Q: What is the target, and where does the binder sit?

A: It is a YcgN family cysteine cluster protein from Pseudidiomarina aestuarii. The site is mostly loops, combining hydrophobic side chains with two acidic patches, and the binder is a 78-residue minibinder. All structures and outcomes here are computational predictions, not experimental measurements.

Q: These are the starting sequences.

Target: MSDAEWESLCDGCGKCCLHKLIDDDDPDETVHYTDVACQLLNTETARCSQYAIRKSLVPDCVVIHRDNVHELTYMPHSCAYRRLAEGRGLAPWHPLRNQGSQRAMIAAGISAVSRVISEQHTNEDLELRIVTWPLYDSE

Binder: QHEKPLFSKRIIQKVERRADAVEDLGGEEVAARLRELLRRLRAAGNVEEKVEIFRSAEDIVRYFFENILGIDFDEYFQ

A model of the two together, with the target as the first chain:
Amino acid sequence: MSDAEWESLCDGCGKCCLHKLIDDDDPDETVHYTDVACQLLNTETARCSQYAIRKSLVPDCVVIHRDNVHELTYMPHSCAYRRLAEGRGLAPWHPLRNQGSQRAMIAAGISAVSRVISEQHTNEDLELRIVTWPLYDSE
Amino acid sequence: QHEKPLFSKRIIQKVERRADAVEDLGGEEVAARLRELLRRLRAAGNVEEKVEIFRSAEDIVRYFFENILGIDFDEYFQ
Repeated sequence: MSDAEWESLCDGCGKCCLHKLIDDDDPDETVHYTDVACQLLNTETARCSQYAIRKSLVPDCVVIHRDNVHELTYMPHSCAYRRLAEGRGLAPWHPLRNQGSQRAMIAAGISAVSRVISEQHTNEDLELRIVTWPLYDSE
Repeated sequence: QHEKPLFSKRIIQKVERRADAVEDLGGEEVAARLRELLRRLRAAGNVEEKVEIFRSAEDIVRYFFENILGIDFDEYFQ
């Protein structure tokens, strides 16, 4: 699979760019999503504004590679890379199954588009912005 | 988040700091309420309960600072 083909699997939902919390008292290390997005995420498009250099600007950014895809259980269930790693195939709403359009994904409630605030625009404690909708998978 | 956040430790430390600040500013009864919430927070068994307790503690401190003392909560604790 070429690098271009690999990148095209990304659904562009924006959920991976949401700040996540793990309770230090939880032995299962359950991931809790917030609606607070990384400074690089364009909240109107759910696209990284500096994708090529994201690791340089945000060193903690997780870069999804063929070599680490099986270690991405902390990603949302709906993530195309997680679905691939789990053998679930592309969801019916995936842009590759919808002529490149994200419209079906947005309608299915998967996308972060217009549902999040940039960390640049809030000083609220992340613990008070925990949300459950990122856990939703249409299946 | 790419680093492992210390969720419970973070909110416990915040409530402790806020209770100390309230007491130092003369709010002994309010500080006692915050310390009772802190005991409940340490005993809480799930994230939903911890968040509700933390939100309650923040509401109490914010009210005290802004409505009793006339001090901006966000500025004081930034």

How do they meet?

A: The binder's N-terminal loop leads into helix 1, which, together with helix 3, faces the target's acidic patches: Asp23 to Asp25, and Asp125 with Glu127. Each trial is compared with the reference, the best design so far, initially this one.

Q: Trial 1 makes the binder swaps Phe7→Leu and Ile11→Asp. Phe7 packs against target Ile22, Asp23, Glu127 and Ile130, and Ile11 against Glu127. What happens?

A: The calculation strongly disfavors the pair. No reliable pose emerges, so the new contacts are unknown. Asp11 would put a negative charge beside target Glu127, a plausible source of repulsion.

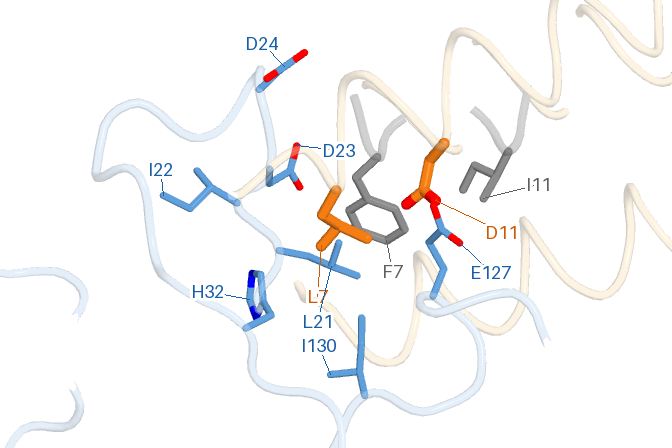
Phe7→Leu and Ile11→Asp near target Ile22, Glu127 and Ile130, with old side chains gray, new ones orange and target residues blue. Only one of the repeated predictions is pictured each time, with dashes for its possible hydrogen bonds; only those that persist from model to model count as bonds in the text.

Q: Trial 2 is Arg10→Ala with Arg18→Gln. These arginines form salt bridges to target Glu127 and Asp125, respectively. How does it fare?

A: It is predicted to be highly deleterious, and the binder cannot be placed with confidence. Neither replacement is charged, so the loss of attraction to that acidic patch is the likely cause, though each arginine's share is unknown.

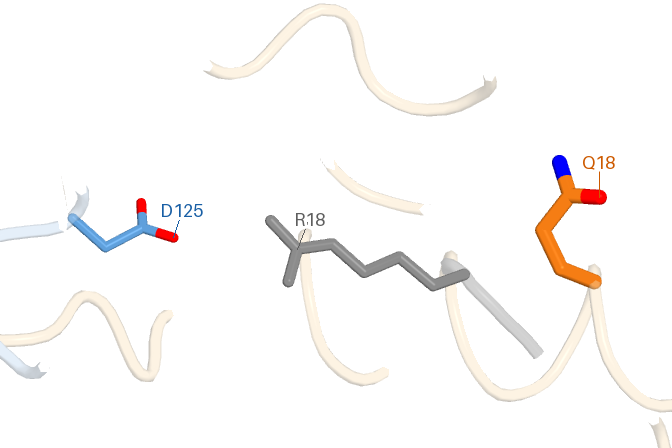
Arg18→Gln beside target Asp125, with the variant laid onto the earlier design's pose.

Q: Trial 3 brings Val51→Ile and Phe54→Trp. Val51 only grazes target Glu127, Leu128 and Ile130, while Phe54 rests on Asp125, Glu127 and Leu128. What is the result?

A: These swaps are heavily disfavored by the calculation, and the pose is uncertain. Both add bulk to the same face of helix 3, which may lack room for it.

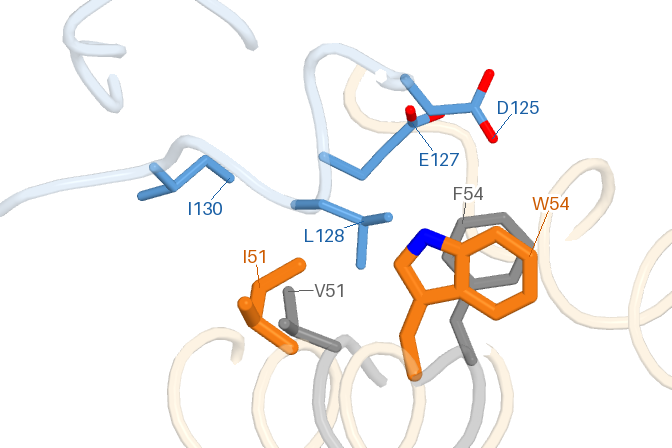
Val51→Ile and Phe54→Trp near target Asp125, Glu127, Leu128 and Ile130.

Q: In trial 4, Lys9→Arg comes with Lys14→His. The backbone of Lys9 hydrogen-bonds to target Asp24, and Lys14 forms salt bridges with Asp125 and Glu127. And the prediction?

A: Deleterious, with no dependable pose. Histidine is mostly uncharged and would probably give up those salt bridges, but Arg9 could also be responsible.

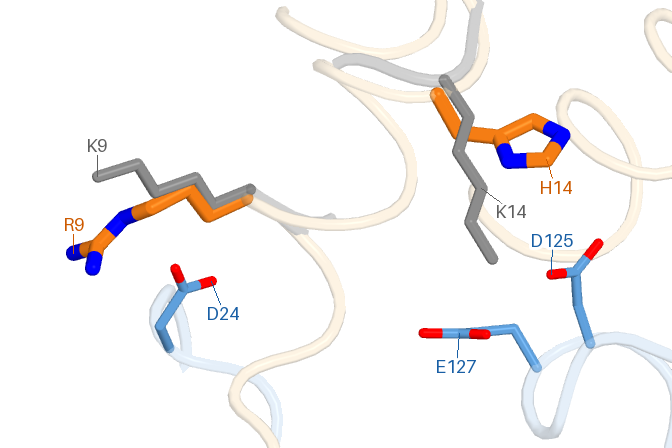
Lys9→Arg and Lys14→His with target Asp24, Asp125 and Glu127.

Q: Trial 5 combines Gln1→Asn with Phe7→Leu. Gln1 brushes target Leu18 and Lys20, and Phe7 lies against Ile22, Asp23, Glu127 and Ile130. What follows?

A: The calculation favors this design, which becomes the reference. Asn1 packs on target Val62, and Leu7 on Leu21. Binder Leu7 and Pro5 both gain backbone hydrogen bonds to target Ile22, so the loop may be better seated. Since leucine is acceptable here, Asp11 is the likelier culprit in trial 1.

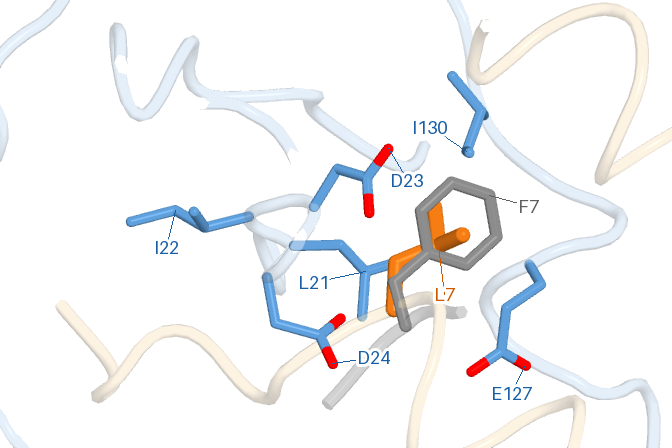
Phe7→Leu among target Leu21, Ile22, Glu127 and Ile130.

Q: Trial 6 has Pro5→Met and Leu6→Ser. Pro5 touches target Leu21 and bonds to the Ile22 backbone, and Leu6 leans on Asp24. Where does that lead?

A: The pair is predicted to be neutral, so the reference stays. Met5 reaches target His19 and Leu126 and adds a backbone bond to Lys20. Ser6 hydrogen-bonds to Asp24, but binder Ser8 loses its bonds to Asp24 and Asp25. Gains and losses may cancel.

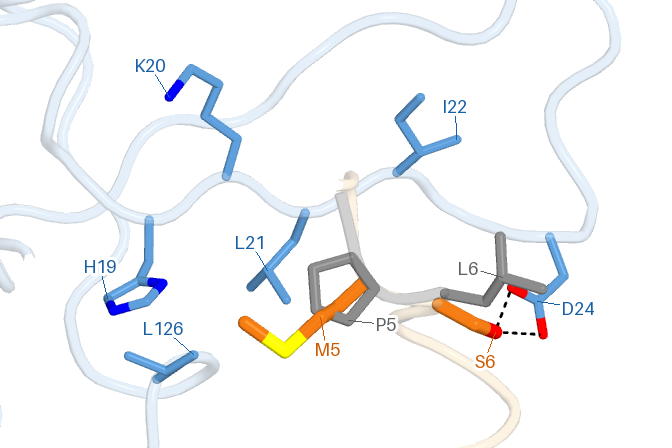
Pro5→Met and Leu6→Ser with target His19, Lys20, Asp24 and Leu126.

Q: Trial 7 pairs Pro5→Met with Glu58→Arg. Pro5 meets target Leu21 and Ile22, while binder Glu58 packs on Leu128, close to the like-charged Asp125. What comes of it?

A: This is predicted to be beneficial, and both swaps enter the reference. Met5 makes the same contacts as in trial 6, and binder Glu3 gains a backbone bond to target Asp60. Arg58 keeps the packing on Leu128 and removes the charge conflict, although it forms no salt bridge. That relief may explain the difference from trial 6, but Leu6 is also retained here.

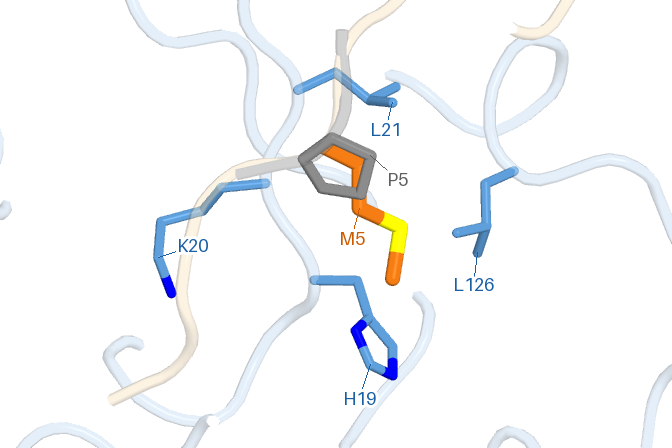
Pro5→Met near target His19, Lys20, Leu21 and Leu126.

Q: Trial 8 makes Leu6→Glu and Ser8→Gln. Leu6 rests on target Asp24. Ser8 hydrogen-bonds to Asp23 and Asp25, and through its backbone to Asp24. How do they compare?

A: The calculation has no real preference, and the reference stands. Glu6 brings a like charge near target Asp24, while Gln8 keeps the Asp24 and Asp25 bonds but drops Asp23. A new backbone bond from binder Leu7 to Asp24 may compensate.

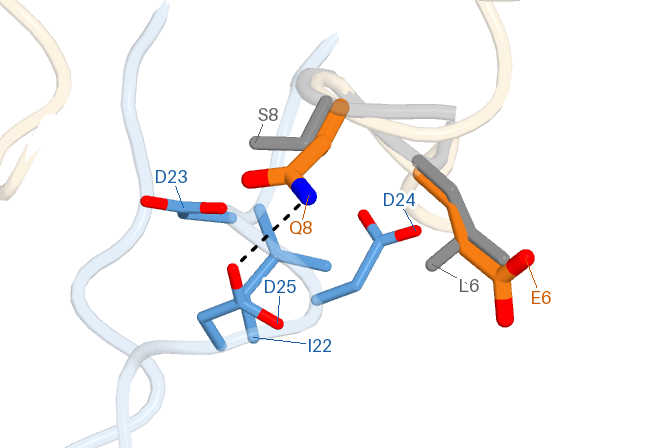
Leu6→Glu and Ser8→Gln beside target Asp23, Asp24 and Asp25.

Q: Trial 9 is Glu3→Met with Val47→Met. Glu3 bonds to the backbone of target Asp60, near its negative charge, and Val47 contacts Asp23 and His32. What is the effect?

A: It is predicted to be neutral, and neither swap is kept. Met3 packs on target Asp60, shedding both the repulsion and the backbone bond, perhaps an even trade. Met47 retains only His32.

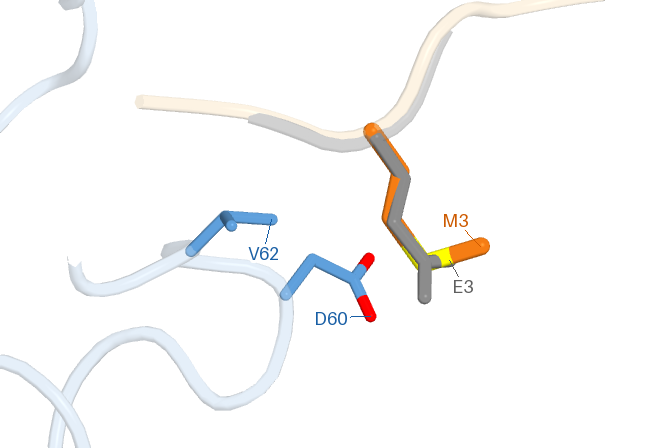
Glu3→Met with target Asp60 and Val62.

Q: Trial 10 introduces Lys4→Pro and Ser8→Thr. Lys4 lies on target Lys20 and Ile22, and Ser8 bonds to Asp23, Asp24 and Asp25. How does that go?

A: Favored by the calculation, this becomes the new reference. Pro4 packs on target Lys20, Leu21, Ile22 and Tyr74. Thr8 keeps the bonds to Asp23 and Asp24 and packs on Asp24. Binder Glu3 leaves target Asp60 for Val62 and Tyr74, and binder His2 gains Cys17. Proline may stiffen the loop in a well-fitting shape, though threonine's contribution cannot be separated.

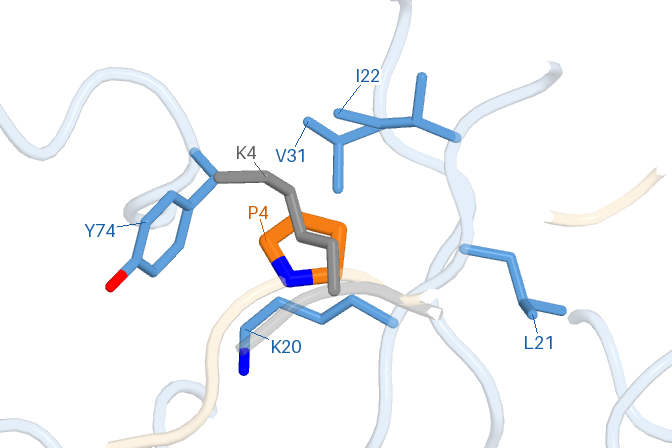
Lys4→Pro near target Lys20, Leu21, Ile22 and Tyr74.

Q: Trial 11 takes Glu3→Met with Phe54→Met. Glu3 now packs on target Val62 and Tyr74, and Phe54 on Asp125, Glu127 and Leu128. What does the model say?

A: The swaps are predicted to be neutral and are not adopted. Met3 keeps both contacts, and Met54 keeps target Asp125 and Leu128. An aromatic ring seems dispensable at binder position 54.

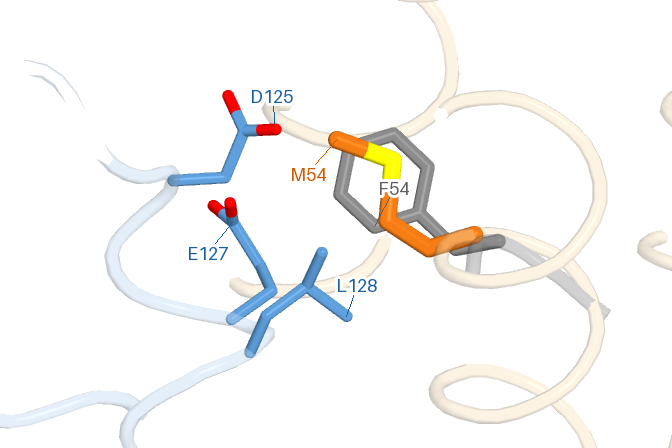
Phe54→Met with target Asp125, Glu127 and Leu128.

Q: Trial 12 is Glu3→Gly and Lys14→Ile. Glu3 contacts target Val62 and Tyr74, and Lys14 bridges Asp125 and Glu127. What is the outcome?

A: The calculation neither favors nor disfavors it, leaving the reference in place. Gly3 and Ile14 hardly reach the target. The contacts do not explain this tolerance, but it shows that this design can spare the Lys14 salt bridges, so their loss may not account for trial 4.

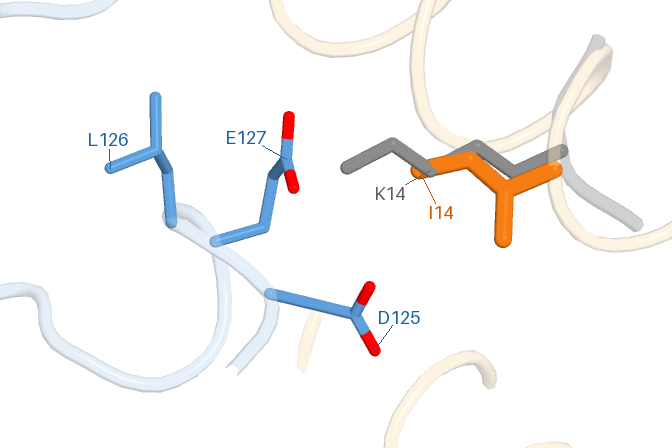
Lys14→Ile near target Asp125, Leu126 and Glu127.

Q: Trial 13 has His2→Gln and Thr8→Ile. His2 packs on target Cys17, His19 and Cys38, with backbone bonds to Cys16 and Lys20. Thr8 bonds to Asp23 and Asp24. What happens?

A: The predicted effect is neutral, so the reference is unchanged. Gln2 keeps only the Lys20 bond, and Ile8 trades the Asp23 bond for packing on Asp25. Binder Lys50 also loses target Asp23. New packing of binder Leu7 on target Glu127 and Ile130 may offset these losses.

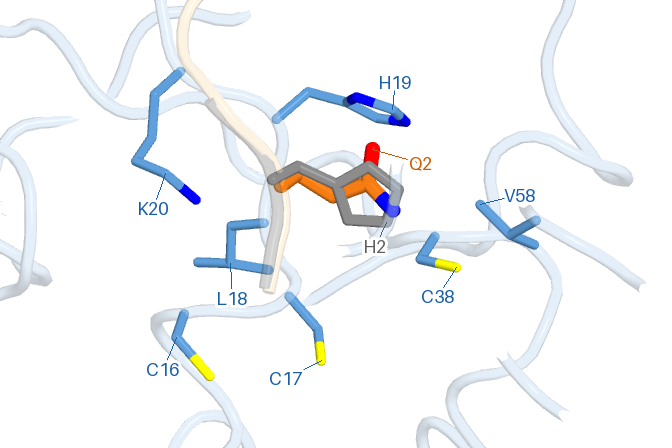
His2→Gln among target Cys16, Cys17, His19, Lys20 and Cys38.

Q: Trial 14 makes Lys50→Arg and Phe54→Leu. Lys50 forms salt bridges to target Asp23 and Asp25, and Phe54 covers Asp125, Glu127 and Leu128. How do these fare?

A: They too are predicted to be neutral and are left behind. Arg50 preserves both salt bridges, and Leu54 touches the same residues as phenylalanine. Keeping the charge at one position and the hydrophobicity at the other appears sufficient.

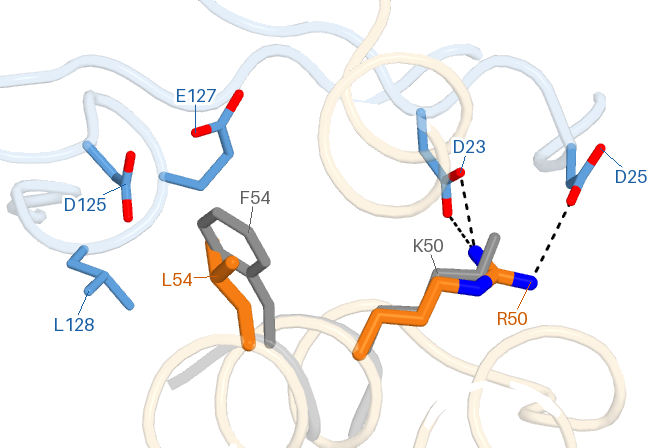
Lys50→Arg and Phe54→Leu with target Asp23, Asp25, Asp125, Glu127 and Leu128.

Q: Trial 15 joins Asn1→Ile to Ile11→Tyr. Asn1 now packs on target Cys16, Val62 and Ile64 and hydrogen-bonds to Tyr74 and the Val62 backbone. Ile11 rests on Glu127. What results?

A: The calculation disfavors the pair. Ile1 adds packing on target Tyr74 and Met75 but cannot make the side-chain hydrogen bond. Tyr11 bonds to the Glu127 backbone, while binder Phe54 loses Glu127 and binder His2 loses His19. The missing bond or tyrosine's bulk could be responsible.

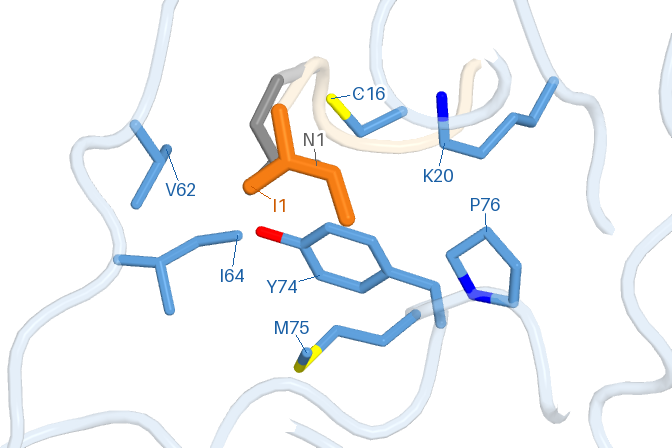
Asn1→Ile near target Cys16, Val62, Ile64, Tyr74 and Met75.

Q: Trial 16 is Lys14→Tyr with Val51→Asn. Lys14 pairs with target Asp125 and Glu127, and Val51 skims Glu127, Leu128 and Ile130. What is the prediction?

A: It is strongly deleterious in the model. Tyr14 finds no stable contact. Asn51 bonds to the target Glu127 backbone, but binder Pro4 and Leu7 both lose target Leu21. Because Ile14 is tolerated, lost charge alone is an unlikely explanation. A ring at position 14 or a replacement for Val51 may disturb the fit.

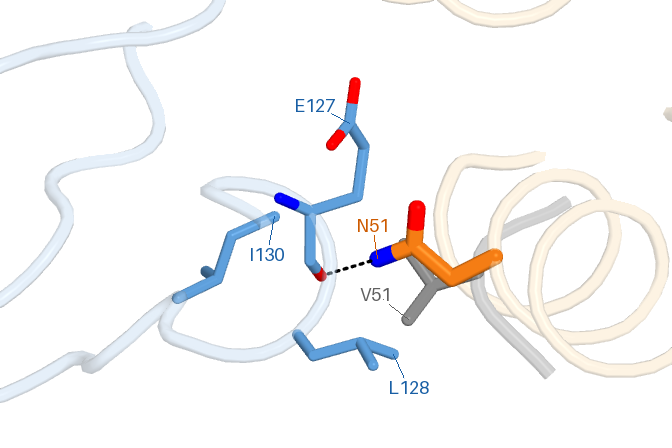
Val51→Asn beside target Glu127, Leu128 and Ile130.

Q: Which design is best overall?

A: The one from trial 10, carrying Gln1→Asn, Lys4→Pro, Pro5→Met, Phe7→Leu, Ser8→Thr and Glu58→Arg. The calculation favors it over the start by a wide margin and models its interface with confidence.

Its sequence is: NHEPMLLTKRIIQKVERRADAVEDLGGEEVAARLRELLRRLRAAGNVEEKVEIFRSARDIVRYFFENILGIDFDEYFQ

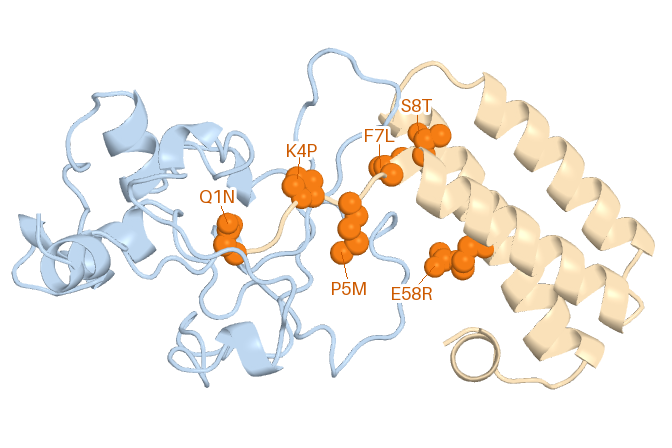
The whole final complex, with the target pale blue, the binder pale orange and side chains that differ from the start as orange spheres.

Q: What does this target want from a binder?

A: The predictions favor an N-terminal loop that pairs its backbone with target Cys16, Lys20, Ile22 and Val62. On the binder, they favor a small polar Asn1, a rigid Pro4 and hydrophobic Met5 and Leu7, followed by Thr8 at the target's Asp23 and Asp24. Binder positions 3 and 6 are more permissive.

Facing the acidic patches, the favored binder has positive charge at positions 10, 18, 50 and 58, while Lys14 can give way to isoleucine. Around target Glu127 and Leu128, it keeps modest hydrophobic side chains: Ile11, Val51, and phenylalanine, leucine or methionine at 54.

The predictions argue against removing Arg10 and Arg18 together, aspartate or tyrosine at 11, histidine or tyrosine at 14, replacing Val51, and tryptophan at 54. Every swap comes with a partner, so these cautions about single positions remain inferences.